# Shaping a minibinder against a bacterial SRPBCC family protein

The target is a bacterial SRPBCC family protein.

Target sequence: MAKNVRILHCRPEDVFDVLADGWLYTTWVVGASRLRAQDAGWPAVGNRLHHSFGSWPLVINDVTTSLAWDPPRRMVIQPKGWPIGEARVELTVADHPHGCKVTIVENPVAGPGSWVPGFLLQPVLWVRNRETLRRLGWVAVGRAVTR

Starting binder: SAKERLFRELDRLMFVHNQFFAVMASIALPPAFIKDGNPGLSGRGRRLLDRLMAFLDAIHDRVARPVYAYVNRRLRELDESQ

Predicted structure:
Amino acid sequence: MAKNVRILHCRPEDVFDVLADGWLYTTWVVGASRLRAQDAGWPAVGNRLHHSFGSWPLVINDVTTSLAWDPPRRMVIQPKGWPIGEARVELTVADHPHGCKVTIVENPVAGPGSWVPGFLLQPVLWVRNRETLRRLGWVAVGRAVTR
Amino acid sequence: SAKERLFRELDRLMFVHNQFFAVMASIALPPAFIKDGNPGLSGRGRRLLDRLMAFLDAIHDRVARPVYAYVNRRLRELDESQ
Repeated sequence: MAKNVRILHCRPEDVFDVLADGWLYTTWVVGASRLRAQDAGWPAVGNRLHHSFGSWPLVINDVTTSLAWDPPRRMVIQPKGWPIGEARVELTVADHPHGCKVTIVENPVAGPGSWVPGFLLQPVLWVRNRETLRRLGWVAVGRAVTR
Repeated sequence: SAKERLFRELDRLMFVHNQFFAVMASIALPPAFIKDGNPGLSGRGRRLLDRLMAFLDAIHDRVARPVYAYVNRRLRELDESQ
């Protein structure tokens, strides 16, 4: 399990406005690129995003499924990540005096990646998801700041 | 549509930015592993690792902030055109 926390100087609703827009997925999810398609009901539970993941020359086509959508508090998604395996990503947002507190937790749940010992995987996911929260903050705060 | 064109452009930008992040992440992983493997690390050793991570963050931010300023400007332009 990898857990990252960041205080953002915006409202929880500002964060969830970004999360709700499937078109913005590649701007905050580190490694994601080329959004190919999204189900019409995204981000509602069961809907999917079709995107690419990785960096050249190791780029895969990936599919991410919404497992929980409870704005402005909680979102759970599960990228398929083939051939590495599936992970479950939980984003939660709590009130905070100067904005909101965003928490991301990522666990491998299926496939070869779920066999990796936690002490080897945690620092990798921590570095990646630290950046995920920075990007999410830049988009969410940047759109809100001019109010 | 204008929205589809913008997001295709942004997807290209994010792809290039992800290559830069991959390089920065590869540099940040050794100190991250050292910190994670030594939870009792304190004093000068811990401060040195923290300063290295902060230095890497500063380098990364010098590239990333203009990228996201551009992203946010283009998103604002799209919202205003709707």

All structures and changes in binding described here are computed predictions, not measurements.

## Contacts along both binder helices

The first trial is L29M+F33M+Y68E. In binder helix 1, Leu29 touches target Val124 and Val127, and Phe33 covers Leu120, Pro123 and Val124. In helix 2, Tyr68 hydrogen-bonds to the target's Thr27 backbone and lies against Arg135, Trp138 and Val139. The combination is predicted to impair binding severely. Met29 adds Pro123, but Met33 keeps only Pro123 and Glu68 only Trp138. Losing the broad aromatic surfaces probably matters, though no substitution is isolated.

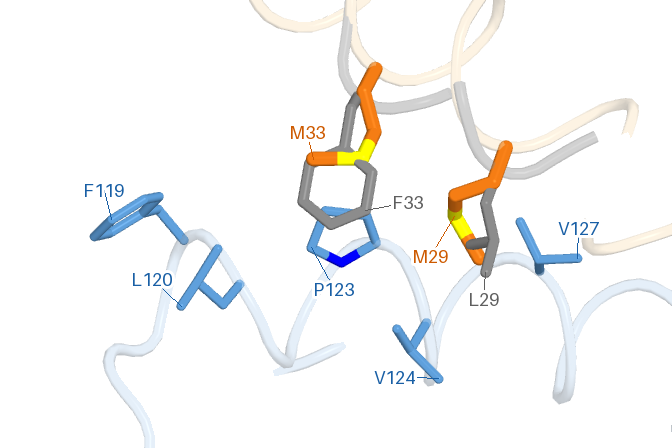
L29M and F33M near target Leu120, Pro123, Val124 and Val127, with old side chains gray, new ones orange and target residues blue. In every panel, a dashed line is a polar contact in that particular model; the text follows the consensus of the predictions, so the two can differ.

Next comes F15Y+H17F+R65W. Binder Phe15 rests on target Ser33 and Val59, His17 grazes Glu131 and Arg135, and Arg65 brushes Trp138. Predicted binding hardly moves, so the starting design stays. Tyr15 loses Val59, Phe17 meets Arg135, and Trp65 finds no lasting partner. Small gains and losses may cancel.

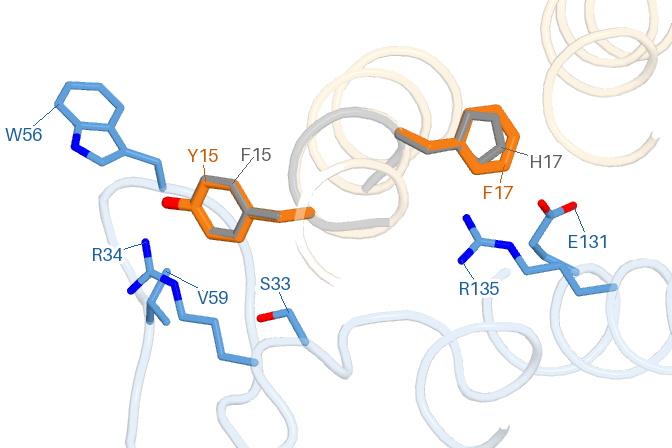
F15Y and H17F near target Ser33, Val59, Glu131 and Arg135.

H17E+L29M+L75A changes the binder's lightly engaged His17, Leu29 on the target's valines, and Leu75, which touches target Leu24. It underperforms badly in silico. Glu17 only skims Arg135, Met29 touches just Pro123, and Ala75 loses Leu24. Reduced hydrophobic contact is a plausible cause, as is placing an acid near target Glu131.

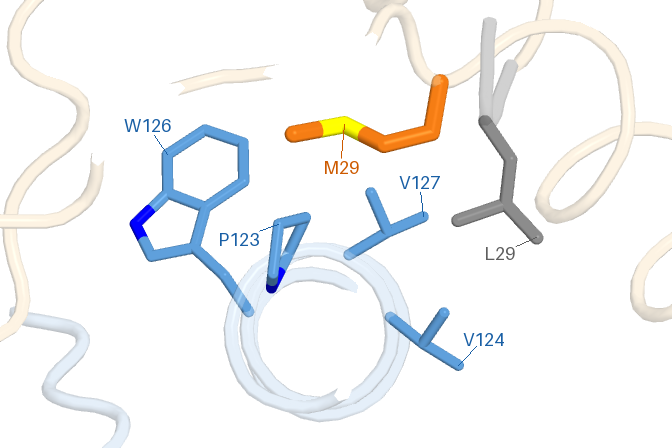
L29M beside target Pro123, Val124 and Val127.

In N18K+Q19R+F33I, binder Asn18 starts out hydrogen-bonded to target Arg135 and the backbone of Gly31 and Ala32. Gln19 bonds to the Trp56 backbone, and Phe33 covers the Leu120 patch. The set is computed to be unfavorable. Lys18 retains only the Ala32 bond, Arg19 scarcely reaches Trp56, and Ile33 keeps only Pro123. Long, positive side chains may fit these loops poorly, especially near Arg135, but the lost ring could also contribute.

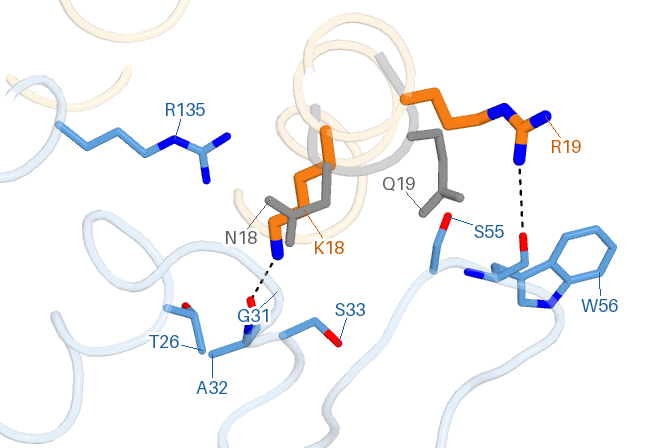
N18K and Q19R near target Gly31, Ala32, Trp56 and Arg135.

## Around target Trp23, Trp138 and Thr146

With the starting design still the best design so far, F7Q replaces a binder ring that sits against target Trp23 and Leu24. The substitution is predicted to be harmless and is not retained. Gln7 keeps Trp23 and trades Leu24 for Leu35, suggesting that a ring is optional here.

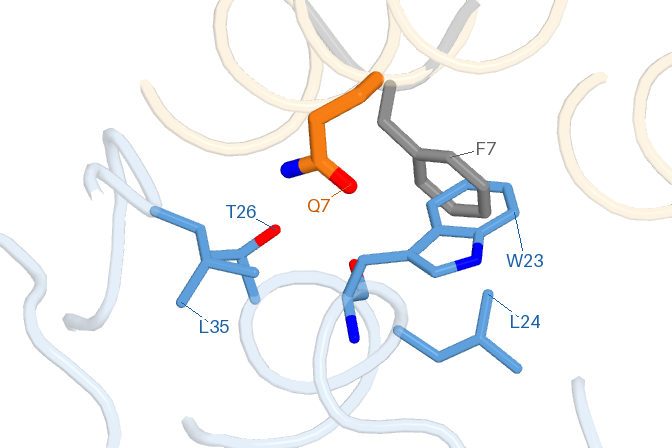
F7Q near target Trp23, Leu24 and Leu35.

R65T shortens the binder arginine that brushes target Trp138. Computed binding is essentially unchanged. Thr65 has no persistent contact, like Trp65 before it, so this position probably contributes little.

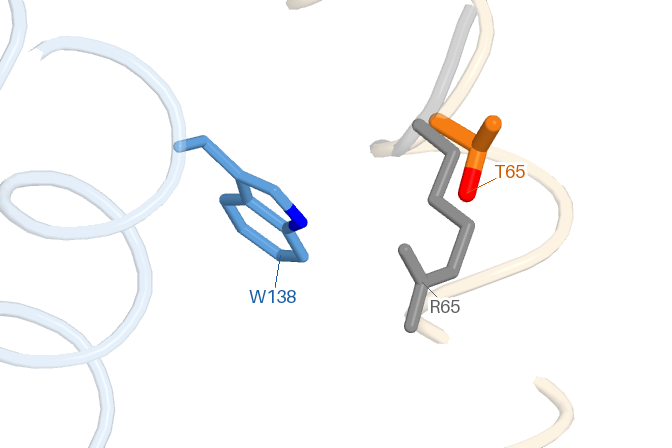
R65T beside target Trp138.

R76A trims binder Arg76, which makes only glancing contact with target Thr146. The result is neutral in silico, and neither this substitution nor R65T is kept. Ala76 settles against Thr146, apparently too small a gain to matter.

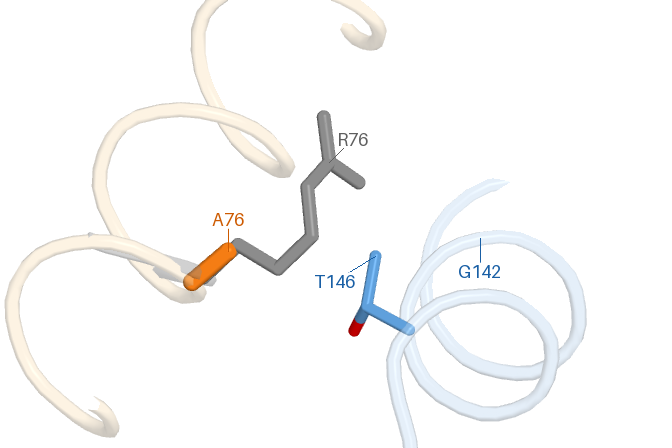
R76A near target Gly142 and Thr146.

## Helix 1 and the surface around target Arg34

D11N removes the charge from binder Asp11, which hydrogen-bonds to target Thr26 and the Leu35 backbone while touching Arg34. It is predicted to make little difference and is set aside. Asn11 keeps the Thr26 bond and touches Ser33 and Arg34, but loses the Leu35 bond. Aspartate's charge seems to earn little here.

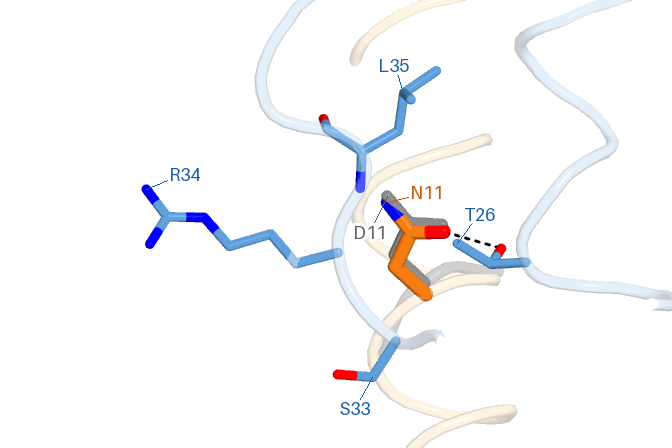
D11N among target Thr26, Ser33, Arg34 and Leu35.

F7H+Q19N+L29F alters the binder's contacts with target Trp23 and Leu24, with Ser55 and Trp56, and with the two valines, respectively. It performs about like the starting design in silico and is not adopted. His7 holds Trp23, Asn19 preserves the Trp56 backbone bond, and Phe29 covers Pro123 and Val124. Each keeps part of the old role, which may explain the tolerance.

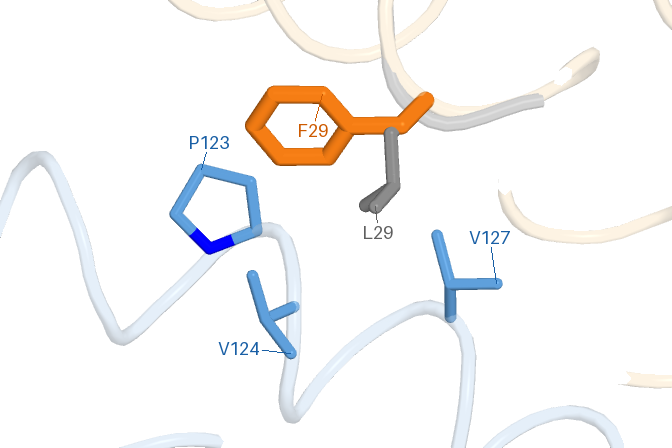
L29F beside target Pro123, Val124 and Val127.

D11E lengthens binder Asp11, the residue bonded to target Thr26 and Leu35, by one carbon. This is predicted to improve binding, giving a new best design so far. Glu11 gives up those hydrogen bonds and forms a salt bridge with Arg34. The extra reach may help, as may glutamate's greater preference for helices compared with aspartate or asparagine.

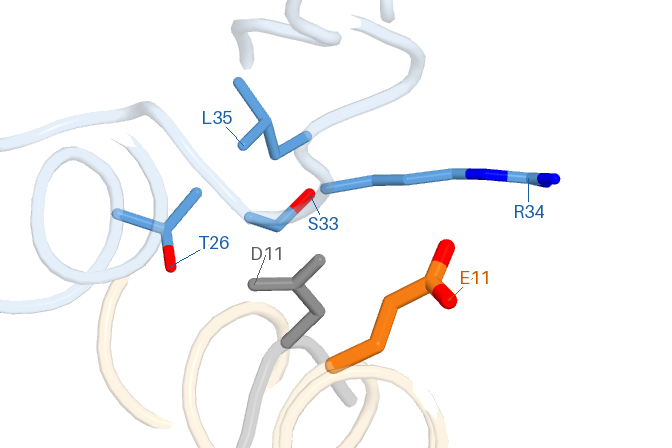
D11E near target Thr26, Arg34 and Leu35.

On that background comes K3R+F21L+D79E. Binder Lys3 pairs with target Asp21 and touches Trp23, Phe21 nestles among Val30, Val127, Arg128 and Glu131, and Asp79 pairs with Arg143. The trial is computed to be strongly unfavorable. Glu79 preserves its salt bridge, but Arg3 nearly disengages and Leu21 loses Val127 and Arg128. Leucine may underfill the space the ring occupied, although its effect cannot be separated from the others.

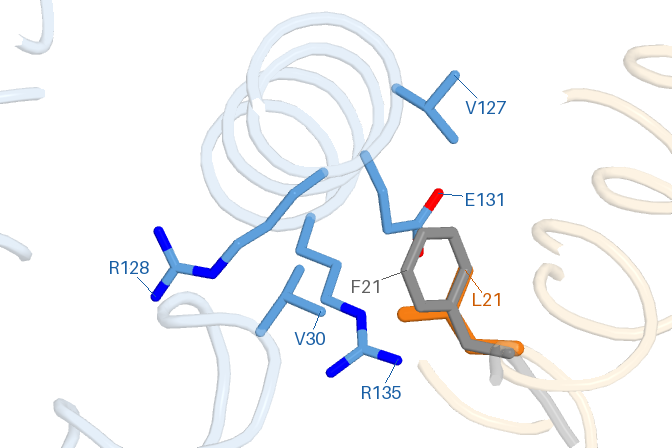
F21L among target Val30, Val127, Arg128 and Glu131.

N18D puts a charge on binder Asn18, the partner of target Gly31, Ala32 and Arg135. Predicted binding stays level, and the substitution is dropped. Asp18 gains a salt bridge to Arg135 but loses the Ala32 bond, while binder Lys3 and Glu11 lose their salt bridges. These changes may offset one another.

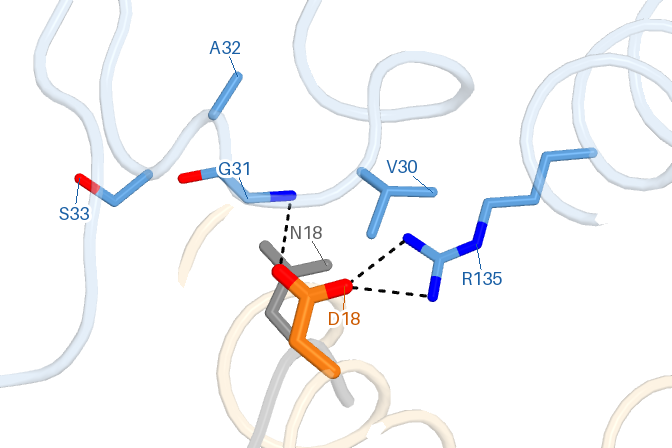
N18D near target Gly31, Ala32 and Arg135.

## The target's Leu120 patch and nearby arginines

E11A+F33W+D57E changes binder Glu11, paired with target Arg34; Phe33, on Leu120, Pro123 and Val124; and Asp57, paired with Arg130 and Arg134. It outperforms the best design so far in silico, and all three substitutions carry forward. Trp33 loses Val124 but hydrogen-bonds to the Leu120 backbone, which phenylalanine's ring cannot do. Glu57 keeps both salt bridges and lies closer against Arg134. Either could help. Helix-friendly Ala11 simply touches Arg34, so that salt bridge appears dispensable in this combination.

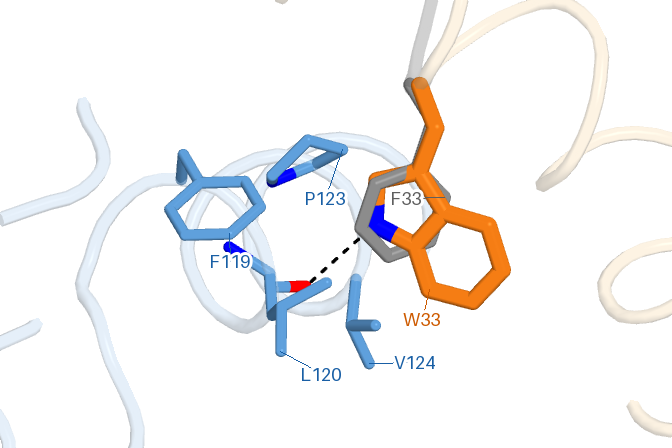
F33W beside target Phe119, Leu120, Pro123 and Val124.

A11E+Y68H+R76D follows. Binder Ala11 touches target Arg34, Tyr68 spans Thr27, Arg135, Trp138 and Val139, and Arg76 now rests on Thr146. No clear change in binding is predicted, and the set is not kept. Glu11 restores its salt bridge and Asp76 hydrogen-bonds to Thr146, while His68 retains only Arg135 and Trp138. The polar gains may compensate for the smaller ring.

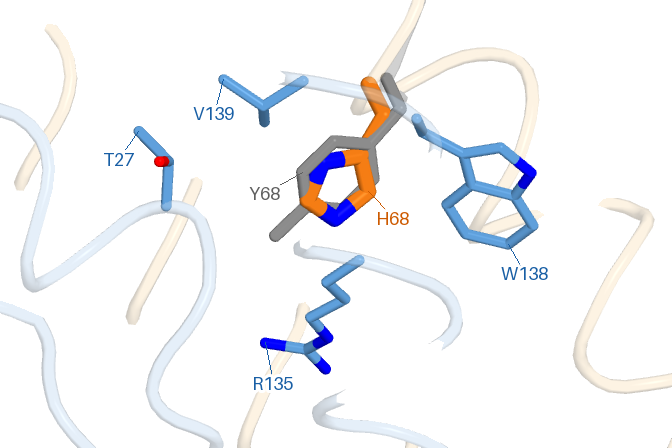
Y68H near target Thr27, Arg135, Trp138 and Val139.

F7Q+A11E+N18D revisits binder Phe7 on target Trp23 and Leu24, Ala11 on Arg34, and Asn18 at the Gly31 loop. Together they are predicted to be harmful. Gln7 bonds to the Trp23 backbone but loses Leu24, Glu11 forms no salt bridge, and Asp18 again trades Ala32 for a salt bridge with Arg135. Each was tolerated or helpful alone on an earlier background, and the contacts do not clearly explain the combined loss.

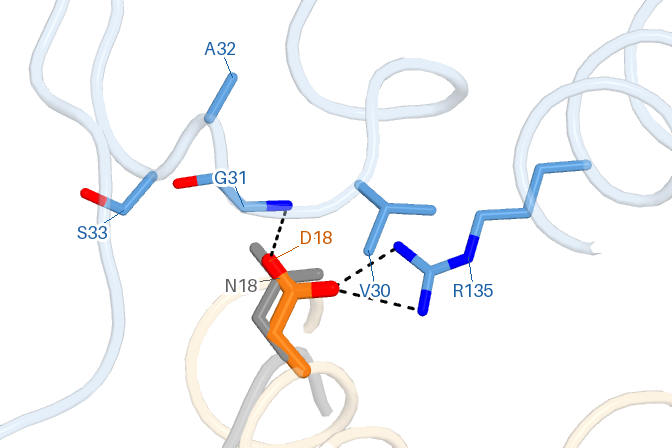
N18D beside target Val30, Gly31, Ala32 and Arg135.

N18D+P30S+Y68H replaces binder Asn18 at the target's Gly31 loop, Pro30, which has no stable target contact, and Tyr68 against Thr27 and Trp138. Computed binding falls sharply. Asp18 pairs with Arg135, His68 keeps the Thr27 bond but loses Val139, and Ser30 makes no lasting contact. Binder Trp33 also loses its hold on Leu120. Proline may help position that tryptophan, but no trial tests P30S alone.

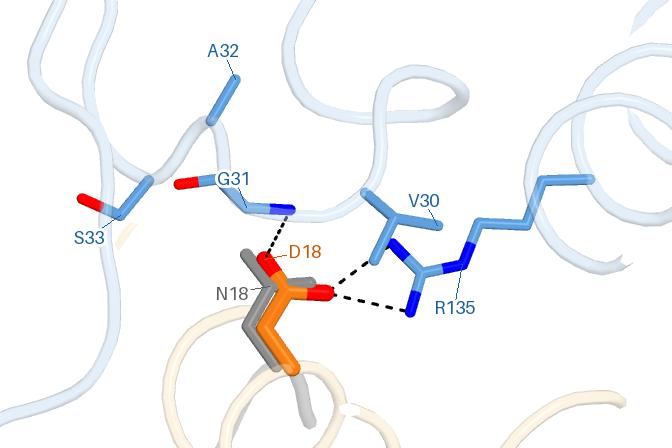
N18D with target Gly31, Ala32, Ser33 and Arg135.

## The interface as a whole

The best design overall carries D11A+F33W+D57E relative to the start. It is predicted to bind far better, and its interface is modelled with confidence.

Final binder: SAKERLFRELARLMFVHNQFFAVMASIALPPAWIKDGNPGLSGRGRRLLDRLMAFLEAIHDRVARPVYAYVNRRLRELDESQ

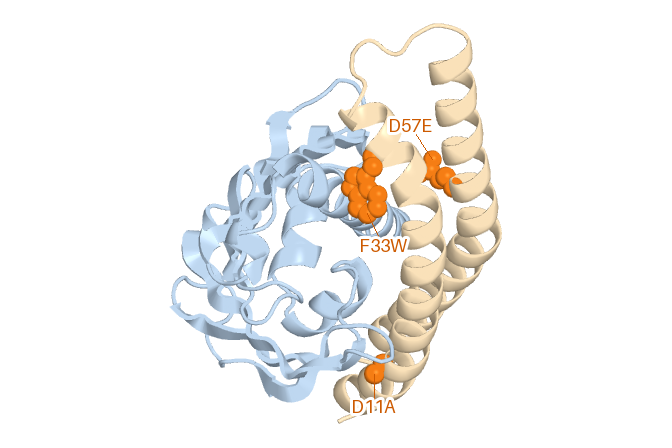
The final complex, with the target pale blue, the binder pale orange and side chains that differ from the start as orange spheres.

The predictions favor large aromatic side chains on the binder: Phe21 between target Val30 and Val127, Trp33 against Leu120 and Pro123, and Tyr68 between Thr27 and Trp138, where histidine was tolerated in only one combination. Binder Leu29 and Leu75 add hydrophobic contact. Much of this evidence comes from combined substitutions, so individual contributions remain uncertain.

Around these, the favored design places binder Glu57 and Asp61 against target Arg134, with Glu57 also reaching Arg130, and pairs Asp79 with Arg143 and Lys3 with Asp21. Short polar residues at binder positions 18 and 19 bond to the target's loop backbones. Position 11 fares well with glutamate or, in combination, alanine, while positions 7, 65 and 76 tolerate single substitutions.

The predictions weigh against combinations that shrink the aromatics at 21 and 33, put glutamate at 68 or methionine at 29, place long positive residues at 18 and 19, or remove Pro30. They also caution against assuming that individually harmless substitutions remain harmless together.